Substitutions in a minibinder against a Sphingomonas DUF2285 protein

The target is a DUF2285 domain-containing protein from Sphingomonas, and the sequence used may be just one domain of it. Its site is a largely helical, leucine-rich surface, with charged side chains and loops around it.

Target: MNPNTRADQAITVWLPQVDPHLALLTRVPLSLFAGSDLAAIDATHITSAAEGEYLELSASKSSHRALLLSCIPAGATAFVLPFDELFEERIEIARQLYSILVRRRTQPTSLSPYRRRRLKLALRALDASLAGAEYRAIAEVLFGDRVPRGPAFRDDSLRGQAIRLVRYGRHLMRGGYLDLLRPGRRGR

Starting binder, 86 residues: MSMTAEELKAELKEIGELIKDPEKEAEGLQKLRDLQESFEPSYSMARLYINVALFVDEPSPEIREKIFKKIEKDIEEVAFDPPLAQ

Folding the sequences together gives this model.
């Protein structure tokens, strides 16, 4: 809440169960995950509670409230998304906060790394499909040596991924691509 | 007003040069969107749009050059797309 960020050190009690703008964070083991730890983020400690540490995260001209839940003492920072009625709103806020904190650029139409990879794969899948390739050949173009040889391919998850990428490529071909270059609306 | 395949290709080449220049990228993207409004969605324009989106978002100069070569090829091929040939 804005009134609780005054410089005079007013102690603030925030309610994580009802306020989706209070981002929930944890640490996950670095042995399993690469990522920015909290120490690389400009964070100001506000107060401690039994559930964790209340923080203010600064990025350029903005600040964002967060609760770092009680967790392992060192690790990669991750968002926590409880299965509650605020789930969808917490996802949107997490996406926005990640963009601000990790991607420092202010480009209005930037693509996420996931979406950029998906577009590249969808274009390759579409091209191969329109050239008449079967799904094994498409999957080999997309995933290389990860594609199982022989009959194991029929039930492999990579076959399903190739099918979905062709479907996405065809959606783009039918007009879905029109959204890709809209000013300030490239996050799809 | 109808546009010939040669006129479309020339317009797209001009747009590509604008997009390649960081100072003129926004002008180029706006011209591309305006041009697309005159046509139905198509495979050739989808390829071009996807590669342009990948180009403007790519930080590596070496990879940007490779994507731009794909954009140039997409522009040359747009004249053979059946929906545009009408």
């Amino acid at each position: 809440m804005n009134p609780n960020t005054r410089a005079d050190q007013a102690i603030t009690v925030w309610l994580p169960q009802v306020d989706p703008h209070l981002a929930l964070l944890t640490r996950v083991p670095l042995s399993l995950f690469a990522g920015s730890d909290l120490a690389a983020i400009d964070a100001t400690h506000i107060t401690s509670a039994a559930e964790g540490e209340y923080l203010e995260l600064s990025a350029s001209k903005s600040s964002h409230r967060a609760l770092l839940l009680s967790c392992i003492p060192a690790g990669a920072t991750a968002f926590v998304l409880p299965f509650d009625e605020l789930f969808e709103e917490r996802i949107e806020i997490a996406r926005q906060l990640y963009s601000i904190l990790v991607r420092r650029r202010t480009q209005p139409t930037s693509l996420s790394p996931y979406r950029r990879r998906r577009l590249k794969l969808a274009l390759r899948a579409l091209d191969a499909s329109l050239a008449g390739a079967e799904y094994r050949a498409i999957a080999e173009v997309l995933f290389g040596d990860r594609v199982p040889r022989g009959p194991a391919f029929r039930d492999d998850s990579l076959r399903g991924q190739a099918i979905r990428l062709v479907r996405y490529g065809r959606h783009l071909m039918r007009g879905g691509y029109l959204d890709l270059l809209r000013p300030g609306r490239r996050g799809r | 007003m109808s546009m010939t395949a040669e006129e479309l290709k020339a317009e797209l080449k001009e747009i590509g040069e604008l997009i390649k220049d960081p100072e003129k990228e926004a002008e180029g993207l706006q011209k591309l969107r305006d041009l697309q409004e005159s046509f139905e969605p198509s495979y050739s324009m989808a390829r071009l749009y996807i590669n342009v989106a990948l180009f403007v978002d790519e930080p590596s100069p070496e990879i940007r050059e490779k994507i731009f070569k794909k954009i140039e090829k997409d522009i040359e091929e747009v004249a053979f797309d059946p929906p545009l040939a009408q």

All structures here are computed, and each change in binding reflects how a prediction model rates that variant's interface, with nothing measured.

The binder lays its third helix across the site, with support from its second helix and the loop between them. Each design is made from the current lead and compared with it.

The first design combines p.Gln36Thr and p.Val52Thr. In the binder's second helix, Gln36 hydrogen-bonds to target Tyr177 and packs against it and Leu178, while Val52, in the third, rests on target Leu181. The pair is predicted to bind more tightly and becomes the current lead. Thr36 makes no lasting contact, and Thr52 stays on Leu181. The pose shifts, so that binder Arg33 now packs against Leu181 and binder Pro41 leaves Tyr177. A shorter side chain at 36 may let the binder settle differently, but neither substitution can be credited alone.

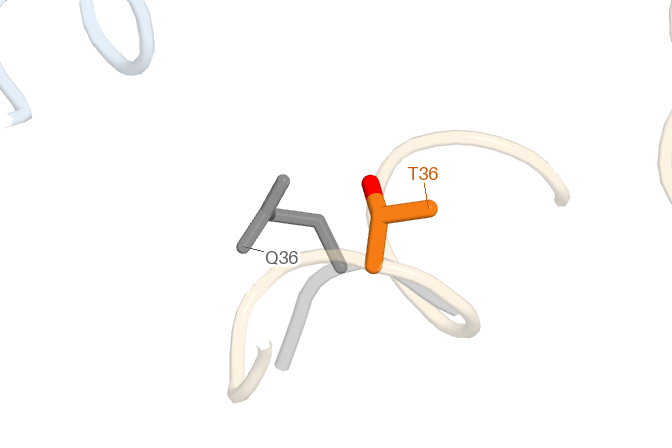
The p.Gln36Thr site, with the old binder laid onto the new pose; old side chains are gray, new ones orange and target residues blue, though none is near enough to draw here. These views use one predicted model apiece and draw its polar contacts as dashes; a bond that most other predictions lack is treated as absent in the text.

Next come p.Asp57Glu and p.Glu58Asn, where the third helix ends. Asp57 packs against target Ser110 and Leu111 and makes backbone hydrogen bonds involving Leu111 and Arg116; Glu58 forms a salt bridge with Arg116. The design ranks about the same and is not kept. Glu57 retains only the Leu111 packing, and Asn58 has no steady partner, suggesting that these polar links are dispensable in this combination.

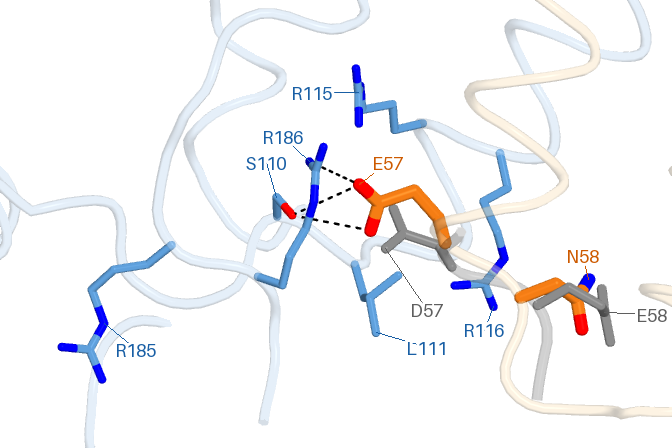
The p.Asp57Glu and p.Glu58Asn sites beside target Ser110, Leu111, Arg116 and Arg186.

With p.Ala53His, a ring replaces a third-helix methyl group that grazes target Leu111, Arg116, Leu180 and Leu181. Predicted binding is far weaker. His53 hydrogen-bonds to the backbone of Thr109 and Leu180 and packs against both, as well as Leu111 and Leu181. Despite these contacts, a bulky polar ring probably fits poorly in a tight, leucine-lined space.

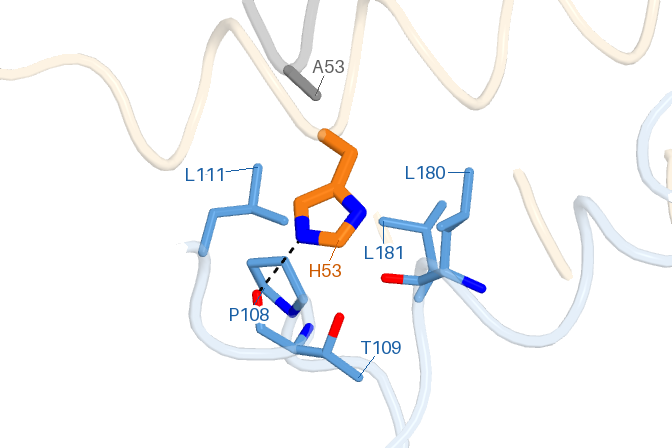
The p.Ala53His site among target Thr109, Leu111, Leu180 and Leu181.

In the loop before the third helix, p.Ser42Phe replaces a serine that lightly touches target Met173 and Tyr177. This design ranks far lower. The pose shifts, and Phe42 finds no stable contact. The ring may not fit here, or the loop may need serine to hold its shape.

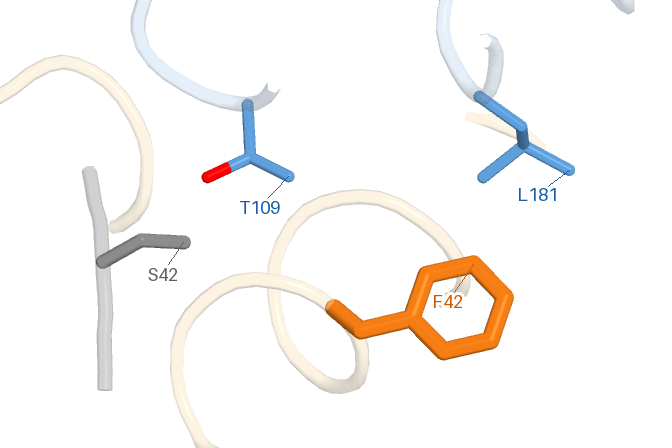
The p.Ser42Phe site with target Thr109 and Leu181, the old binder laid onto the new pose.

The substitution p.Pro22Ile alters a loop residue with no regular target contact. Predicted binding is essentially unchanged, and the current lead stays. Ile22 reaches target Ile100, but this hydrophobic touch outside the main site appears to add little.

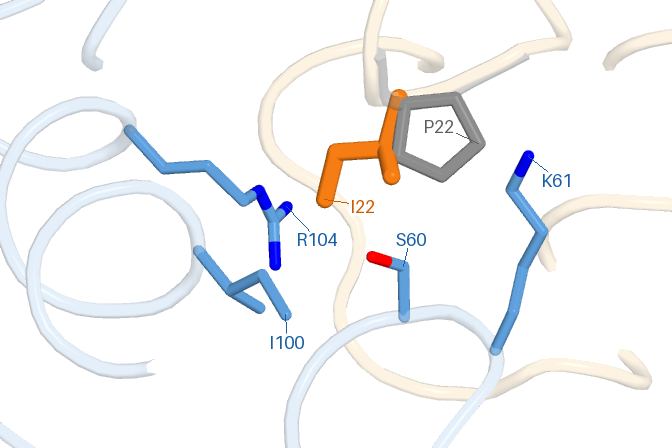
The p.Pro22Ile site near target Ile100 and Arg104, the old binder laid onto the new pose.

Back in the third helix, p.Asn51His changes a residue that only brushes target Leu123. It is expected to help, and the design becomes the current lead. His51 packs against Leu123, probably because a flat ring covers the leucine better than a short amide does.

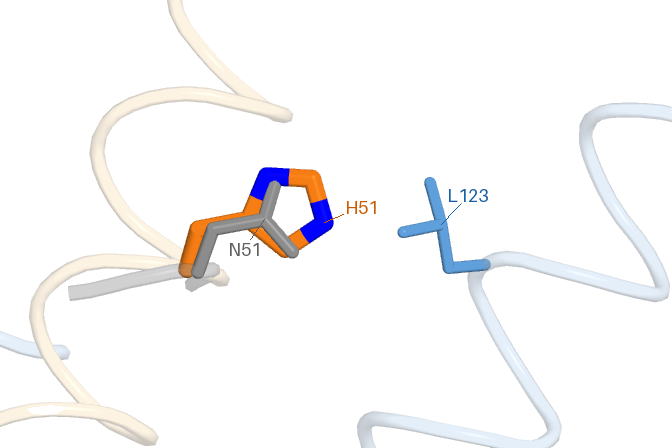
The p.Asn51His site beside target Leu123.

In the second helix, p.Arg33Leu removes an arginine that hydrogen-bonds to the backbone of target Leu181 and lies against Pro183. The ranking hardly moves, so Arg33 is retained. Leu33 packs against Leu181 and Arg182, while binder Glu37 gains a salt bridge to Arg182. The new contacts plausibly offset those lost.

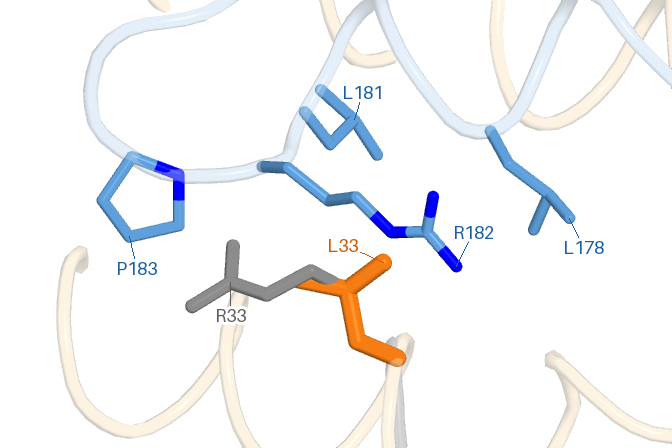
The p.Arg33Leu site with target Leu181, Arg182 and Pro183, the old binder laid onto the new pose.

The substitution p.Met45Glu puts a charge in the third helix, where methionine packs against target Tyr177. The design is predicted to bind much more weakly. It adopts a different pose, in which Glu45 merely skims target Pro108 and Arg182. A carboxylate is probably a poor replacement for a nonpolar chain against the tyrosine ring.

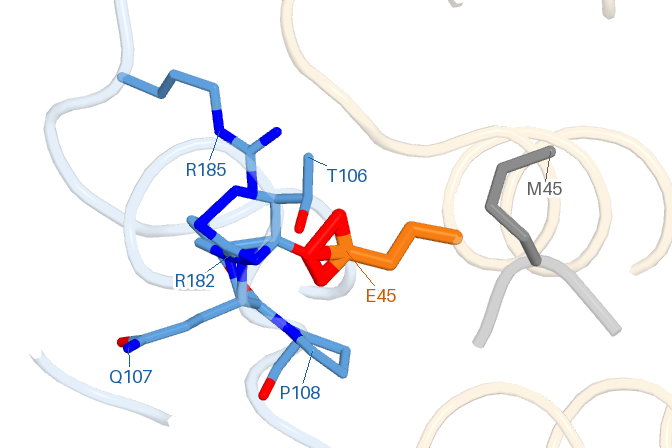
The p.Met45Glu site near target Pro108 and Arg182.

With p.Glu40Lys, the charge is reversed on a loop residue at the fringe of target Tyr177. No real change in binding is predicted, and the substitution is dropped. Lys40 touches Tyr177 just as lightly, so the sign of the charge seems unimportant here.

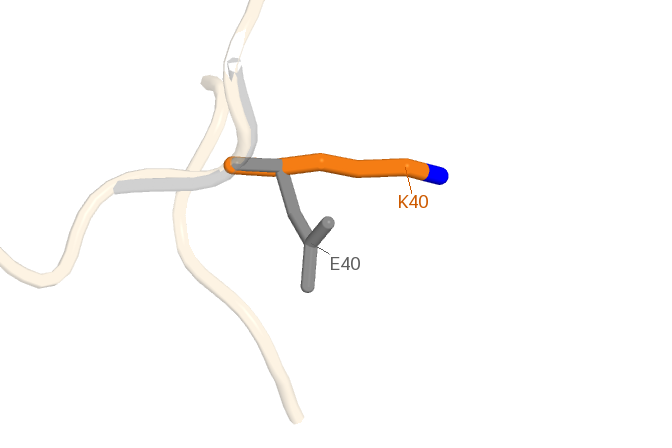
The p.Glu40Lys site, the old binder laid onto the new pose, with no target residue near enough to draw.

Another reversal, p.Glu37Lys, affects a second-helix residue in slight contact with target Leu178. It ranks level with the current lead and is set aside. Lys37 has no persistent contact, and there was probably little to lose.

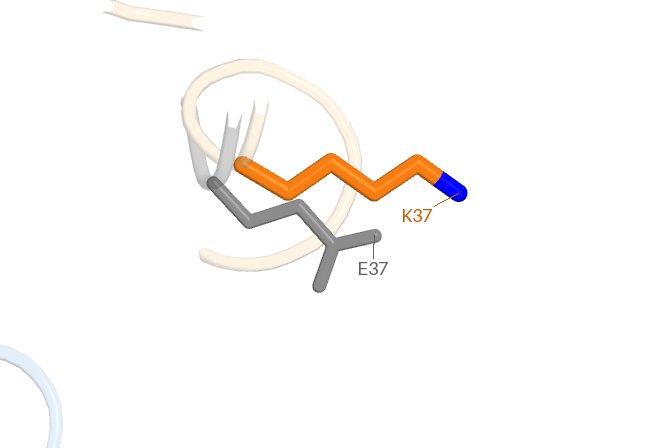
The p.Glu37Lys site, the old binder laid onto the new pose, with no target residue in range.

The following design joins p.Arg33Leu to p.Glu58Ser, replacing the arginine that contacts target Leu181 and Pro183 and the glutamate paired with target Arg116. Together they are expected to hurt severely. The model cannot place the binder reliably, so contacts offer no explanation. Leu33 was tolerated alone, as was losing the salt bridge in the Glu57 and Asn58 design. The cause could be serine itself or the weakening of both spots at once.

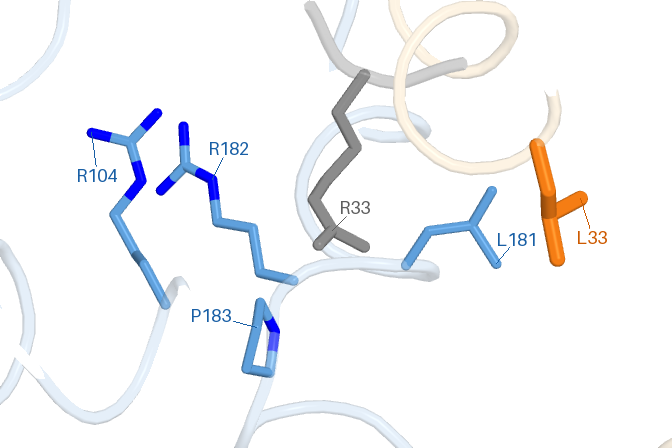
The p.Arg33Leu site with target Leu181, Arg182 and Pro183, the variant laid onto the earlier design's pose.

Then p.Ala53His is combined with p.Phe55Gln in the third helix. Ala53 lightly contacts target Leu111, Leu180, Leu181 and Arg186, whereas Phe55 has no consistent target partner. The result ranks far below the current lead, and its pose is uncertain. His53 alone caused a large drop earlier and may suffice to explain this one; Gln55's share is unknown.

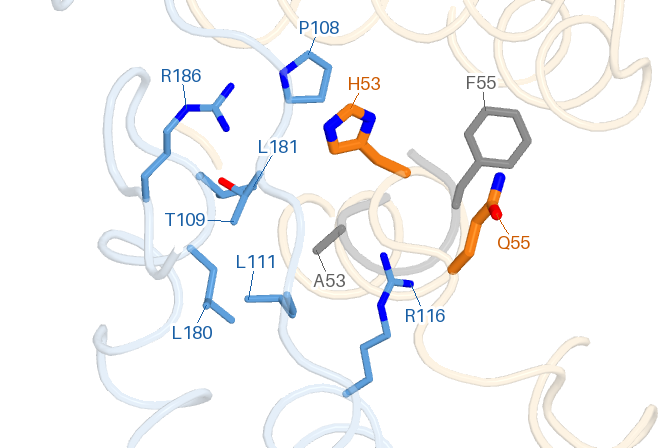
The p.Ala53His and p.Phe55Gln sites with target Leu111, Leu180, Leu181 and Arg186.

Another design pairs p.Glu37Lys with p.Glu62Gly. Glu37 grazes target Leu178, and Glu62, in the fourth helix, makes no steady contact. Predicted binding stays much the same, and neither is adopted. Neither new residue engages the target consistently, as fits positions outside the core interface.

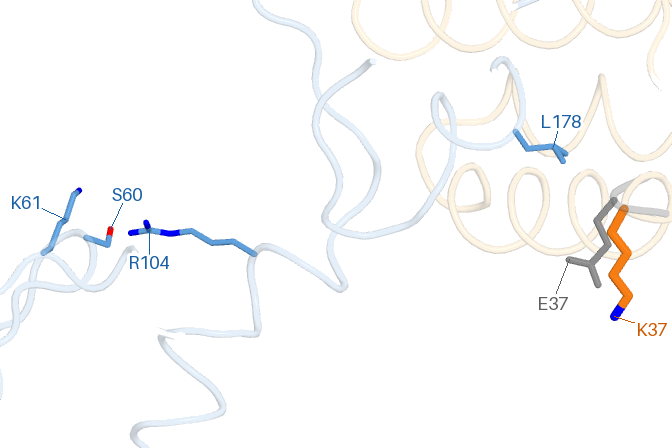
The p.Glu37Lys site with target Ser60, Lys61, Arg104 and Leu178.

In p.Arg33Leu with p.Tyr49Phe, the arginine on target Leu181 and Pro183 changes along with a third-helix tyrosine packed against target Tyr177, Leu178 and Leu181. The ranking is about equal, leaving the current lead in place. Leu33 again lies against Leu181 and Arg182, and Phe49 keeps the tyrosine's partners. The ring seems to do the work, with little need for its hydroxyl.

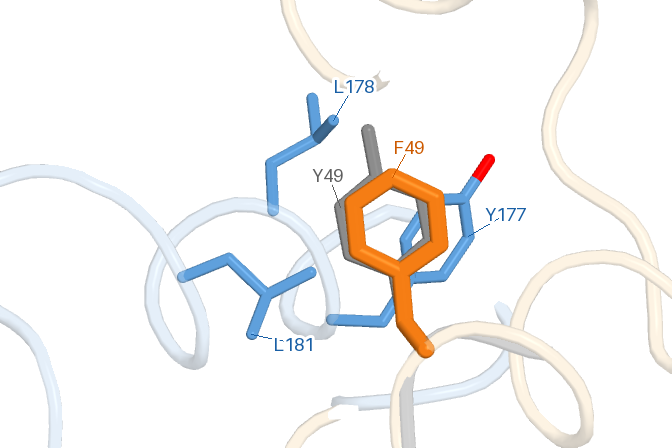
The p.Tyr49Phe site against target Tyr177, Leu178 and Leu181, the old binder laid onto the new pose.

The substitution p.Glu65Ala trims a fourth-helix residue that has no stable contact with the target. It is expected neither to help nor to hurt, and is not carried forward. Ala65 also stays clear of the target, which likely explains the result.

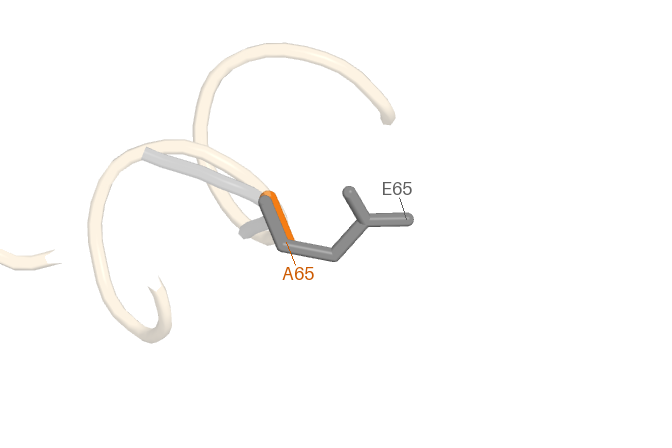
The p.Glu65Ala site, with no target residue close enough to show.

The best design overall carries p.Gln36Thr, p.Asn51His and p.Val52Thr. It is predicted to bind more tightly than the starting binder, and its interface is modelled with confidence.

Final binder: MSMTAEELKAELKEIGELIKDPEKEAEGLQKLRDLTESFEPSYSMARLYIHTALFVDEPSPEIREKIFKKIEKDIEEVAFDPPLAQ

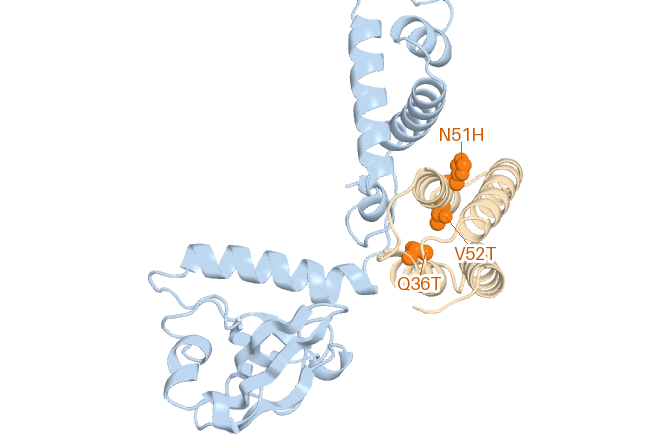
The whole final complex, with the target pale blue, the binder pale orange and side chains that differ from the start as orange spheres.

For this target, the predictions favor a helix that covers the leucines and Tyr177 with nonpolar or aromatic side chains. Binder Met45, Ala46 and an aromatic ring at 49 meet target Tyr177. Binder Ile50 lies against target Leu119, Leu123, Leu172 and Leu180, and binder Leu54 against Arg116, Leu119 and Lys120. Binder Tyr43 packs on target Leu126, Leu130 and Met173 and hydrogen-bonds to Asp127. Of these, only 45 and 49 were varied, so the other roles rest on the modelled structure. Histidine is favored at binder position 51, over target Leu123, and threonines at 36 and 52 are favored as a pair.

At the rim, binder Asp57 and Glu58 pair with target Arg186 and Arg116, and binder Arg33 hydrogen-bonds to the Leu181 backbone. These polar contacts look replaceable, though Leu33 together with Ser58 is strongly disfavored. The predictions also argue for keeping binder positions 42 and 53 small and 45 uncharged, while the substitutions tried at 22, 37, 40, 62 and 65 offer no clear gain.